Changing a minibinder against a bacterial SPOR domain-containing protein

The target, a bacterial SPOR domain-containing protein: MKLATLILSLSFIFFYGCSGNDEYIEIQVKDVIDIKSTFSDPENPNLVYMWSAPISKAELVPEFEIKDNIFYFSPLEVGAYEITLNIQTDSGKEIAVENFNFLAMDFIAKSEKKYKPSTFPSKELRQKKIMEKPYYTVQVYAKPVKDEAISESNKLFDFGFEDVYIEEYMHNGTMFWRVRTGFFNTKNKAEKHKEKISKALKIKVNDLWTVNVK

The starting minibinder, 64 residues long: SPKEIEVAPFPGEDKRYVALILSDGSEYYVMLSQADAAIKILEQQGFKITEEAKKELEKLKKAA

Modelled complex:
């Protein structure tokens, strides 16, 4: 009880001094943001790092990952997001509390981005899933230019779309590369995904295809 | 209501991390190698780890 009360008081004071409402960083909704601790204490090599879950009022939980003490997240909705890093010694001495406050916005329709986007650390592990048929998917590219297909696939990954894959399709002796994203059990879910892609990449909805894979 | 610490798998892909879920609704992520130290810190704040959470932590340590 005594120790818990003291720790709470110190944390509360530290929070007030480290951030304020004017310190919200504007970011693009669905961008991936990487967060690194700015604290360095060479005299305390055994620090305990405790990352909070993202705090928001959003209905959709942001996508996030932690790797090598770097917090990556992608807000799926416009709104405010707060992440806190508590840094303490293994004996419980508070060293630092870092607050990372973001306002996710849709700059694609309004204004230029203010924060350079990053990528999730697992991007190089993009492998086509083996999925049991039938399913629906969204096709975003189907032309005989492999390098363009790779570029389109990378754009989809960079915008945070999952399950992106390239399929080869031979038509009258010409190889086509089809770029597809998603595995959906209903047409309606695939159509909603198509709308998300259209808005994010500024592609006309009529240039995207909902495909029933039987 | 009692102040408790629950343990759950980390929601992300790096299974070297673990989730510590507090009865006040707070959720923290920490390296498994630091989980015992993090739990001590939270116990100093008046939380108590449940027996179920201890079992889950040992399960996660063995799986990592």
């Amino acid at each position: 009880m005594k120790l818990a009360t003291l720790i709470l008081s110190l944390s509360f004071i530290f929070f007030y001094g480290c951030s304020g409402n004017d310190e919200y960083i504007e970011i693009q909704v669905k961008d991936v943001i990487d967060i690194k601790s700015t604290f360095s204490d060479p005299e305390n090599p055994n620090l305990v790092y405790m990352w909070s879950a993202p705090i928001s009022k959003a209905e959709l939980v942001p996508e996030f990952e932690i790797k090598d003490n770097i917090f990556y997240f992608s807000p799926l909705e416009v709104g405010a997001y707060e992440i806190t890093l508590n840094i303490q010694t293994d004996s419980g001495k508070e060293i630092a509390v870092e607050n990372f406050n973001f306002l996710a916005m849709d700059f694609i329709a309004k204004s230029e981005k203010k924060y350079k986007p990053s990528t999730f650390p697992s991007k190089e592990l993009r492998q086509k899933k083996i999925m049991e048929k039938p399913y629906y998917t969204v096709q975003v590219y189907a032309k005989p230019v492999k390098d363009e297909a790779i570029s389109e696939s990378n754009k989809l990954f960079d915008f945070g779309f999952e399950d992106v894959y390239i399929e080869e399709y031979m038509h009258n002796g010409t190889m086509f590369w089809r770029v597809r994203t998603g595995f959906f059990n209903t047409k309606n879910k695939a159509e909603k995904h198509k709308e998300k892609i259209s808005k994010a990449l500024k592609i006309k909805v009529n240039d995207l295809w909902t495909v029933n894979v039987k | 209501s009692p102040k408790e610490i629950e343990v759950a798998p980390f929601p992300g892909e790096d299974k070297r991390y673990v989730a510590l879920i507090l009865s006040d609704g707070s959720e923290y992520y920490v390296m498994l190698s630091q989980a015992d130290a993090a739990i001590k810190i939270l116990e100093q704040q008046g939380f108590k780890i449940t027996e179920e959470a201890k079992k889950e932590l040992e399960k996660l340590k063995k799986a990592a």

The site lay along a target strand, where the binder's third strand made backbone hydrogen bonds to target W51 and A53. On one side, a binder loop and the second strand covered target F64, E65 and I66. On the other, the binder's first helix approached target V48 and the stretch from Q88 to G92. All structures and effects on binding here are a prediction model's presumably reasonable guesses, not measurements.

1. The first candidate combined E13→A and Y29→H. Binder E13 had a backbone hydrogen bond to target E65, close to its like charge, while Y29 paired with target W51 and rested against S52, A53, F64 and I66. Together, the changes tended to worsen predicted binding. A13 lost the hydrogen bond, and H29 kept the pairing but left S52. Either loss may have outweighed the relief of charge repulsion.

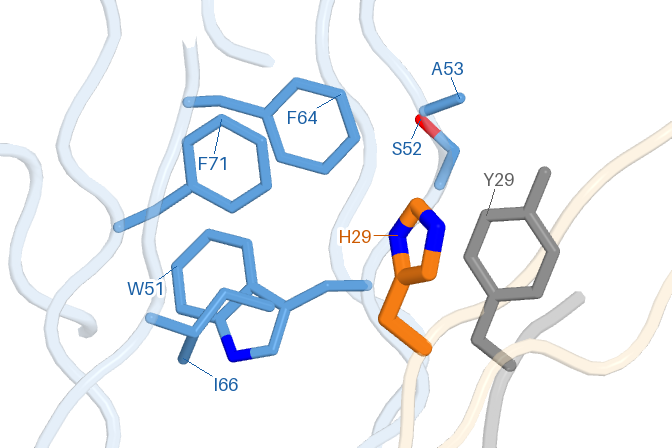
Y29→H beside target W51, S52, A53, F64 and I66, with the old side chain gray, the new one orange and target residues blue. The close-ups each come from a single predicted structure, whose polar contacts are dashed; a bond that most other predictions lack is treated as absent in the text.

2. Next came Q34→V and Q44→L. Loop residue Q34 had touched target V48 and hydrogen-bonded to the backbone of L47 and Y49, while helix residue Q44 bonded to the backbone of target S91. Predicted binding afterward was worse than that of the starting design. V34 still met V48, L44 only grazed S91, and binder A38 came off target M50. The nonpolar side chains apparently gave too little in return for the lost bonds.

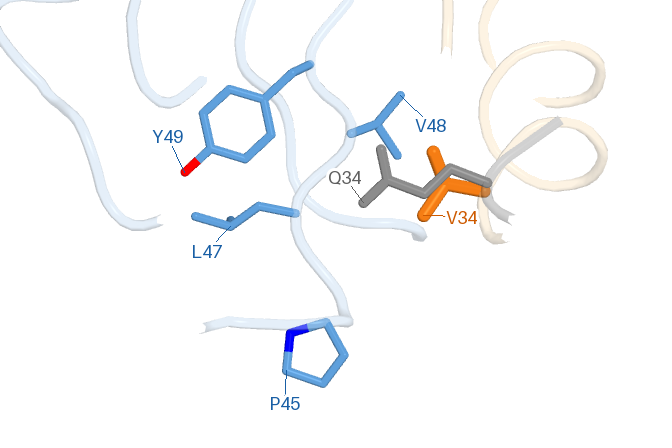
Q34→V beside target L47, V48 and Y49.

3. E27→R and Y29→A both altered the third strand, where E27 paired with target A53 and Y29 reached target F64 and I66. The predicted consequence was greatly weakened binding. The binder could not be placed reliably, so there were no new contacts to read. Removing a central aromatic ring was a plausible cause, although the arginine may have contributed.

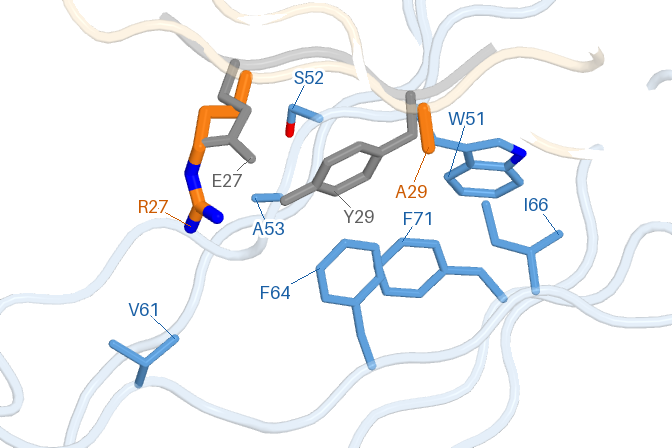
Y29→A and E27→R beside target W51, A53, F64 and I66.

4. F10→D replaced a loop residue lying against target E65 and I66, and E56→L a second-helix residue with no lasting target contact. For this variant, modelled binding deteriorated sharply. D10 scarcely reached I66, binder D14 sat near the like charge of target D68, and binder Y28 left target S52. The likelier culprit was the aspartate, which exchanged a nonpolar ring for negative charge beside an acidic surface.

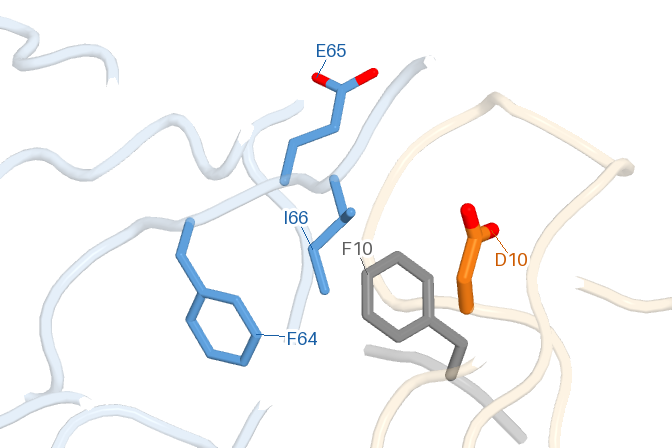
F10→D beside target F64, E65 and I66.

5. The starting design then received E27→V and E52→R. E27 had paired with and leaned on target A53, whereas E52, in the second helix, had no regular target partner. In this variant, the binder's predicted hold was stronger, and it became the best design so far. V27 kept the same contacts, R52 gained none, and binder Y28 left target S52, so the contacts did not explain the gain. Valine's preference for strands may have helped, as may less negative charge facing an acidic site.

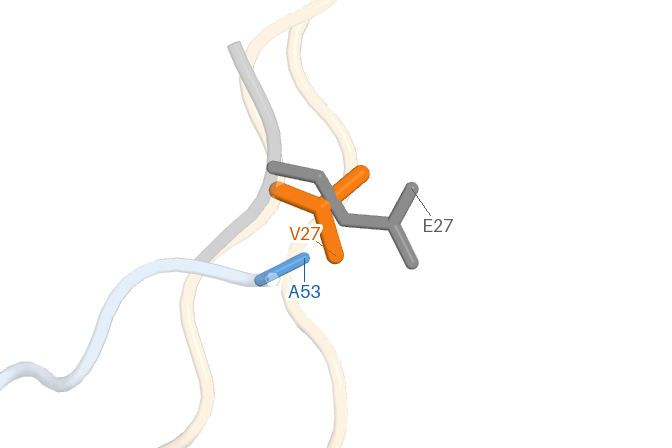
E27→V beside target A53.

6. Consider E13→H with V30→Q, where E13 had its backbone bond to target E65 and third-strand V30 lay against target M50. The pair was predicted to worsen binding greatly. H13 added a hydrogen bond to E65, Q30 traded M50 for a bond to the backbone of target Y49, and target S52 passed from binder Y29 to Y28. Partly burying a polar glutamine may have cost more than the new bonds returned, though its effect was not isolated.

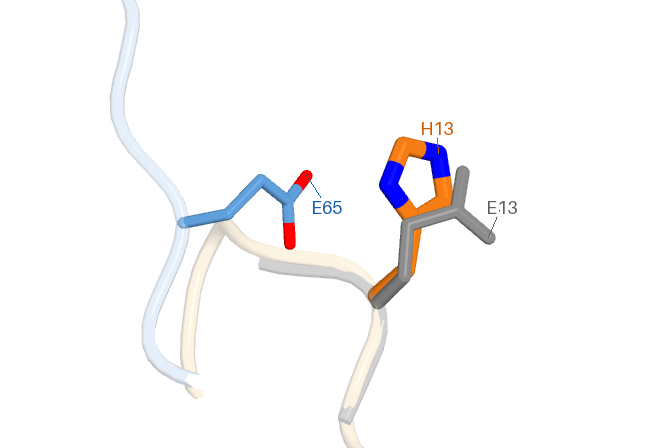
E13→H beside target E65.

7. Y17→I came with A37→L. Second-strand Y17 had covered target I66 and hydrogen-bonded to the backbone of N69, while helix residue A37 only brushed target V48 and D90. Computed binding was far worse than that of the best design so far. I17 kept I66 but lost N69, and L37 pressed against V48 and D90 while binder Q44 lost its bond to target S91. The missing hydroxyl, crowding by leucine, or both could have been responsible.

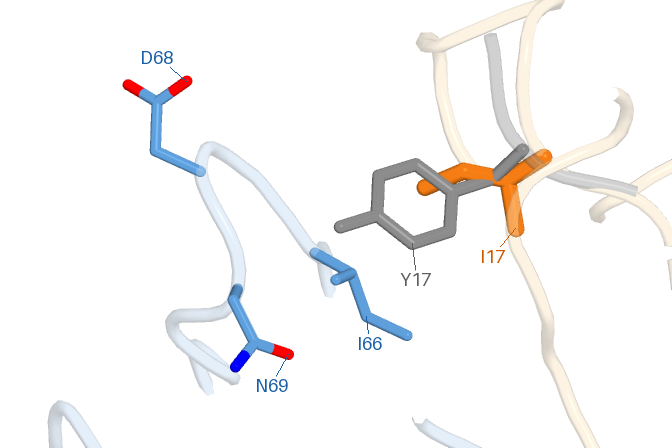
Y17→I beside target I66, D68 and N69.

8. Y17→D and Q34→E changed residues that bonded to the target backbone, Y17 at N69 and Q34 at L47 and Y49. The modelled consequence was much weaker binding. No dependable arrangement of the complex emerged. Added carboxylates probably suited this acidic site poorly, and neither could donate a hydrogen bond as the old side chains could.

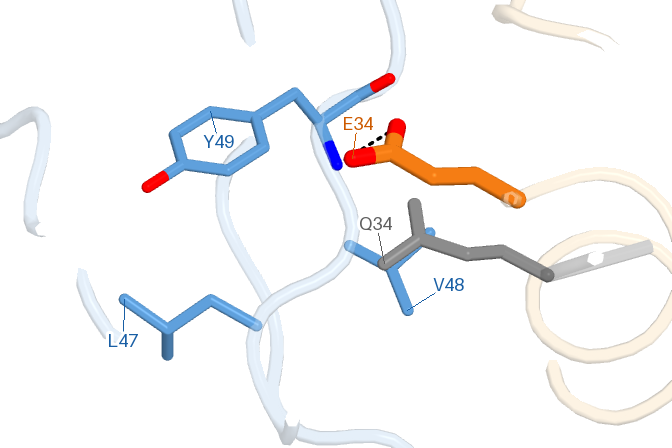
Q34→E beside target L47, V48 and Y49.

9. Y29→F removed only the hydroxyl from the residue that paired with target W51 and lay against S52, A53, F64 and I66. For this variant, predicted binding persisted about unchanged, and tyrosine was retained. F29 reproduced all those contacts, suggesting that the ring did the work here and the hydroxyl added little.

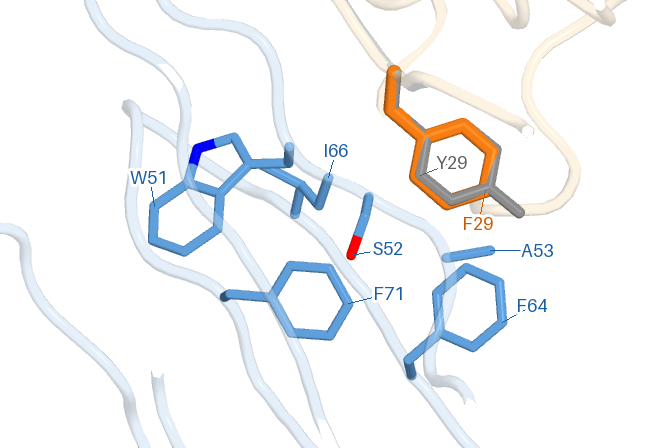
Y29→F beside target W51, S52, A53, F64 and I66.

10. F10→D was now made alone, at a ring that rested on target F64 and I66. The binder's computed hold was far weaker. D10 only skimmed I66, binder E13 and D14 lost their backbone bonds to target E65, and binder Y29 left target S52. The aspartate was thus enough by itself, perhaps because the ring had both covered a nonpolar patch and positioned the loop.

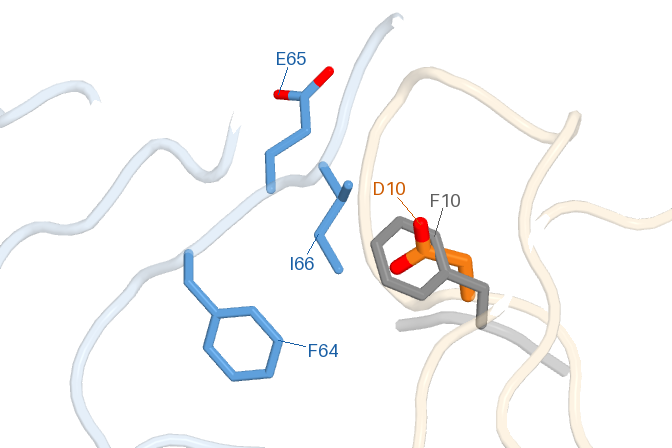
F10→D with target F64, E65 and I66.

11. Consider next E13→D with A38→L, where E13 had its backbone bond to target E65 and helix residue A38 sat against target M50. These changes made predicted binding far worse. The binder found no trustworthy placement. Leucine may have been too bulky for the space beside M50, or the shorter acid may have disturbed the loop.

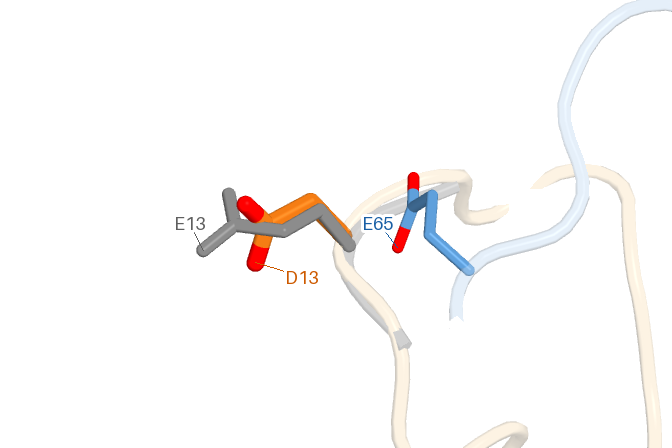
E13→D beside target E65.

12. D14→S altered a loop residue with a backbone hydrogen bond to target E65. Predicted binding was better than that of the best design so far, and the change was carried forward. S14 kept the bond, although binder A38 came away from target M50. The likely benefit was removing a negative charge near target E65 and D68, since a backbone bond had no need of the carboxylate.

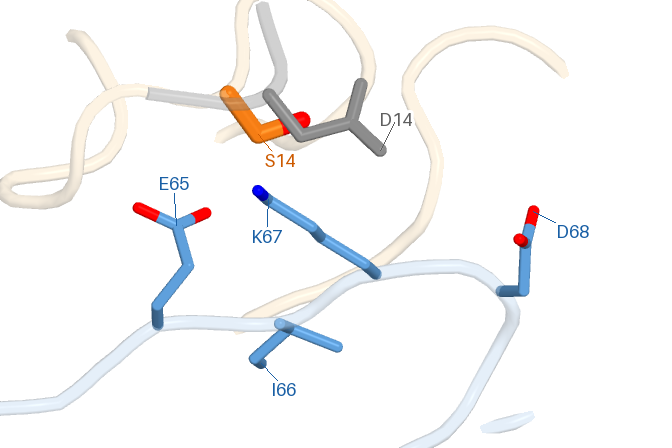
D14→S beside target E65, I66, K67 and D68.

13. Q34→P was paired with I41→N. Q34 had touched target V48 and bonded to the backbone of L47 and Y49, while helix residue I41 lay against target V48 and Q88. The predicted consequence was strengthened binding, and both changes were kept. P34 retained only V48, but N41 nestled against target Q88 and G92, hydrogen-bonding to Q88 and the G92 backbone. Binder Y28 and A37 gained target S52 and D90 respectively, while binder V30 left target M50. The amide plausibly suited this polar edge, and proline may have stiffened the approach to the helix, but neither was tested alone.

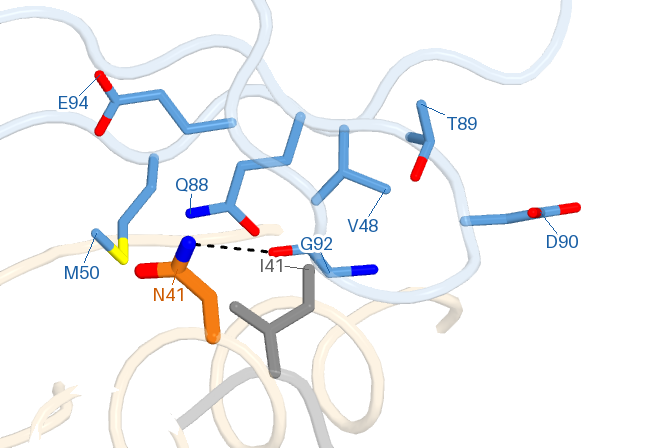
I41→N beside target V48, Q88, D90 and G92.

14. F10→A shortened the side chain that now spanned target F64, E65 and I66. For this variant, expected binding deteriorated. A10 had no persistent target contact, and binder E13 and S14 lost their backbone bonds to E65. Since a neutral replacement also loosened the loop, the ring itself probably anchored it.

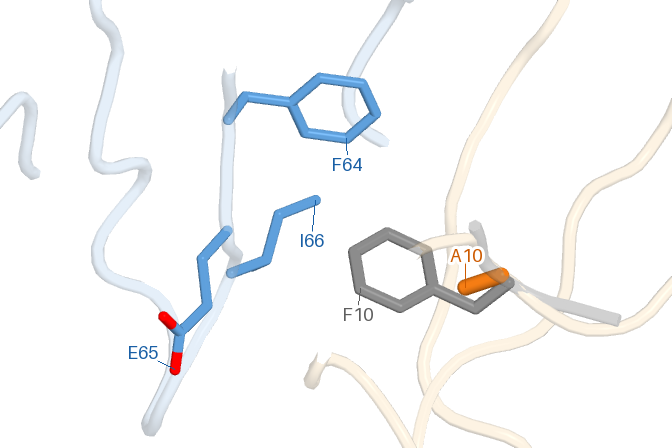
F10→A beside target F64, E65 and I66.

15. G12→N came with Y17→A. Loop residue G12 had hardly met target E65, while Y17 engaged target I66 and the N69 backbone. In this variant, the binder's modelled hold was much weaker. The binder shifted, and A17 kept only I66. N12 bonded to E65 and the backbone of target F64, and binder S14 bonded differently to E65, but the loop's earlier backbone bonds vanished. Binder V30 and M31 met target M50 and I66 respectively, while binder Y28 left target S52. The new contacts apparently could not offset losing the tyrosine, the glycine's flexibility, or both.

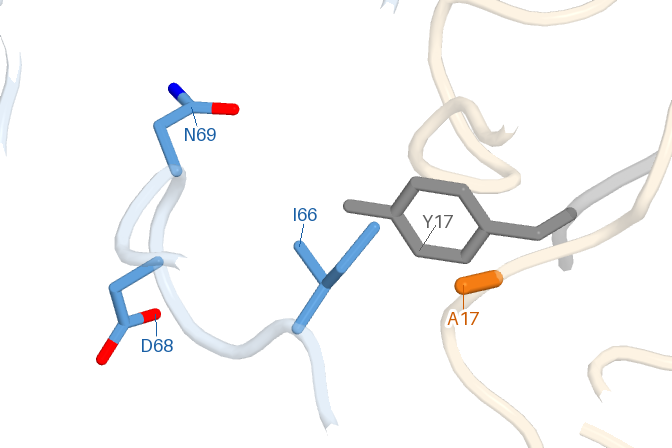
Y17→A beside target I66, D68 and N69.

The best design overall was candidate 13, which carried D14→S, E27→V, Q34→P, I41→N and E52→R. It was predicted to bind far better than the start, with a confidently modelled interface.

Its sequence: SPKEIEVAPFPGESKRYVALILSDGSVYYVMLSPADAAIKNLEQQGFKITERAKKELEKLKKAA

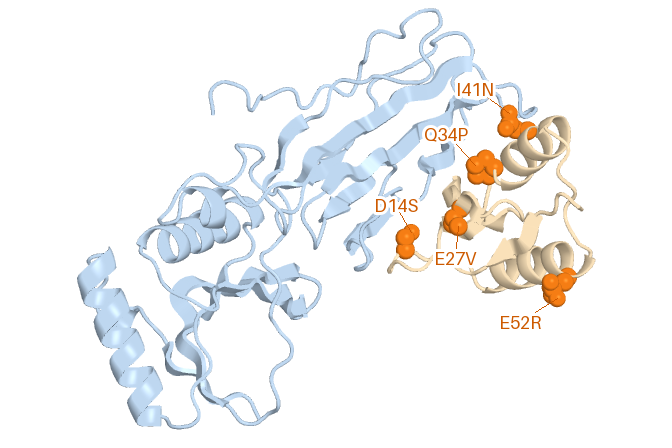
The whole final complex, with the target pale blue, the binder pale orange and side chains that differ from the start as orange spheres.

For this target, the predictions favored a binder strand paired with target W51 and A53, with valine at binder position 27, Y28 against target M50, and either tyrosine or phenylalanine at 29. Binder F10 and Y17 completed the aromatic cover over target F64 and I66, although Y17 was only ever changed in company. The loop beside target E65 did best with its backbone bonds intact and a neutral serine at 14. Across the site, the favored pair was proline at 34 against target V48 and asparagine at 41 bonding to target Q88 and G92.

The predictions argued against stripping the rings at binder positions 10, 17 and 29 or adding acids near target E65 and D68. Less certainly, since the changes came in pairs, they disfavored leucine at 37 or 38 and glutamine at 30. Extra hydrogen bonds were no guarantee of better predicted binding, and the favored designs all kept the aromatic packing and strand pairing in place.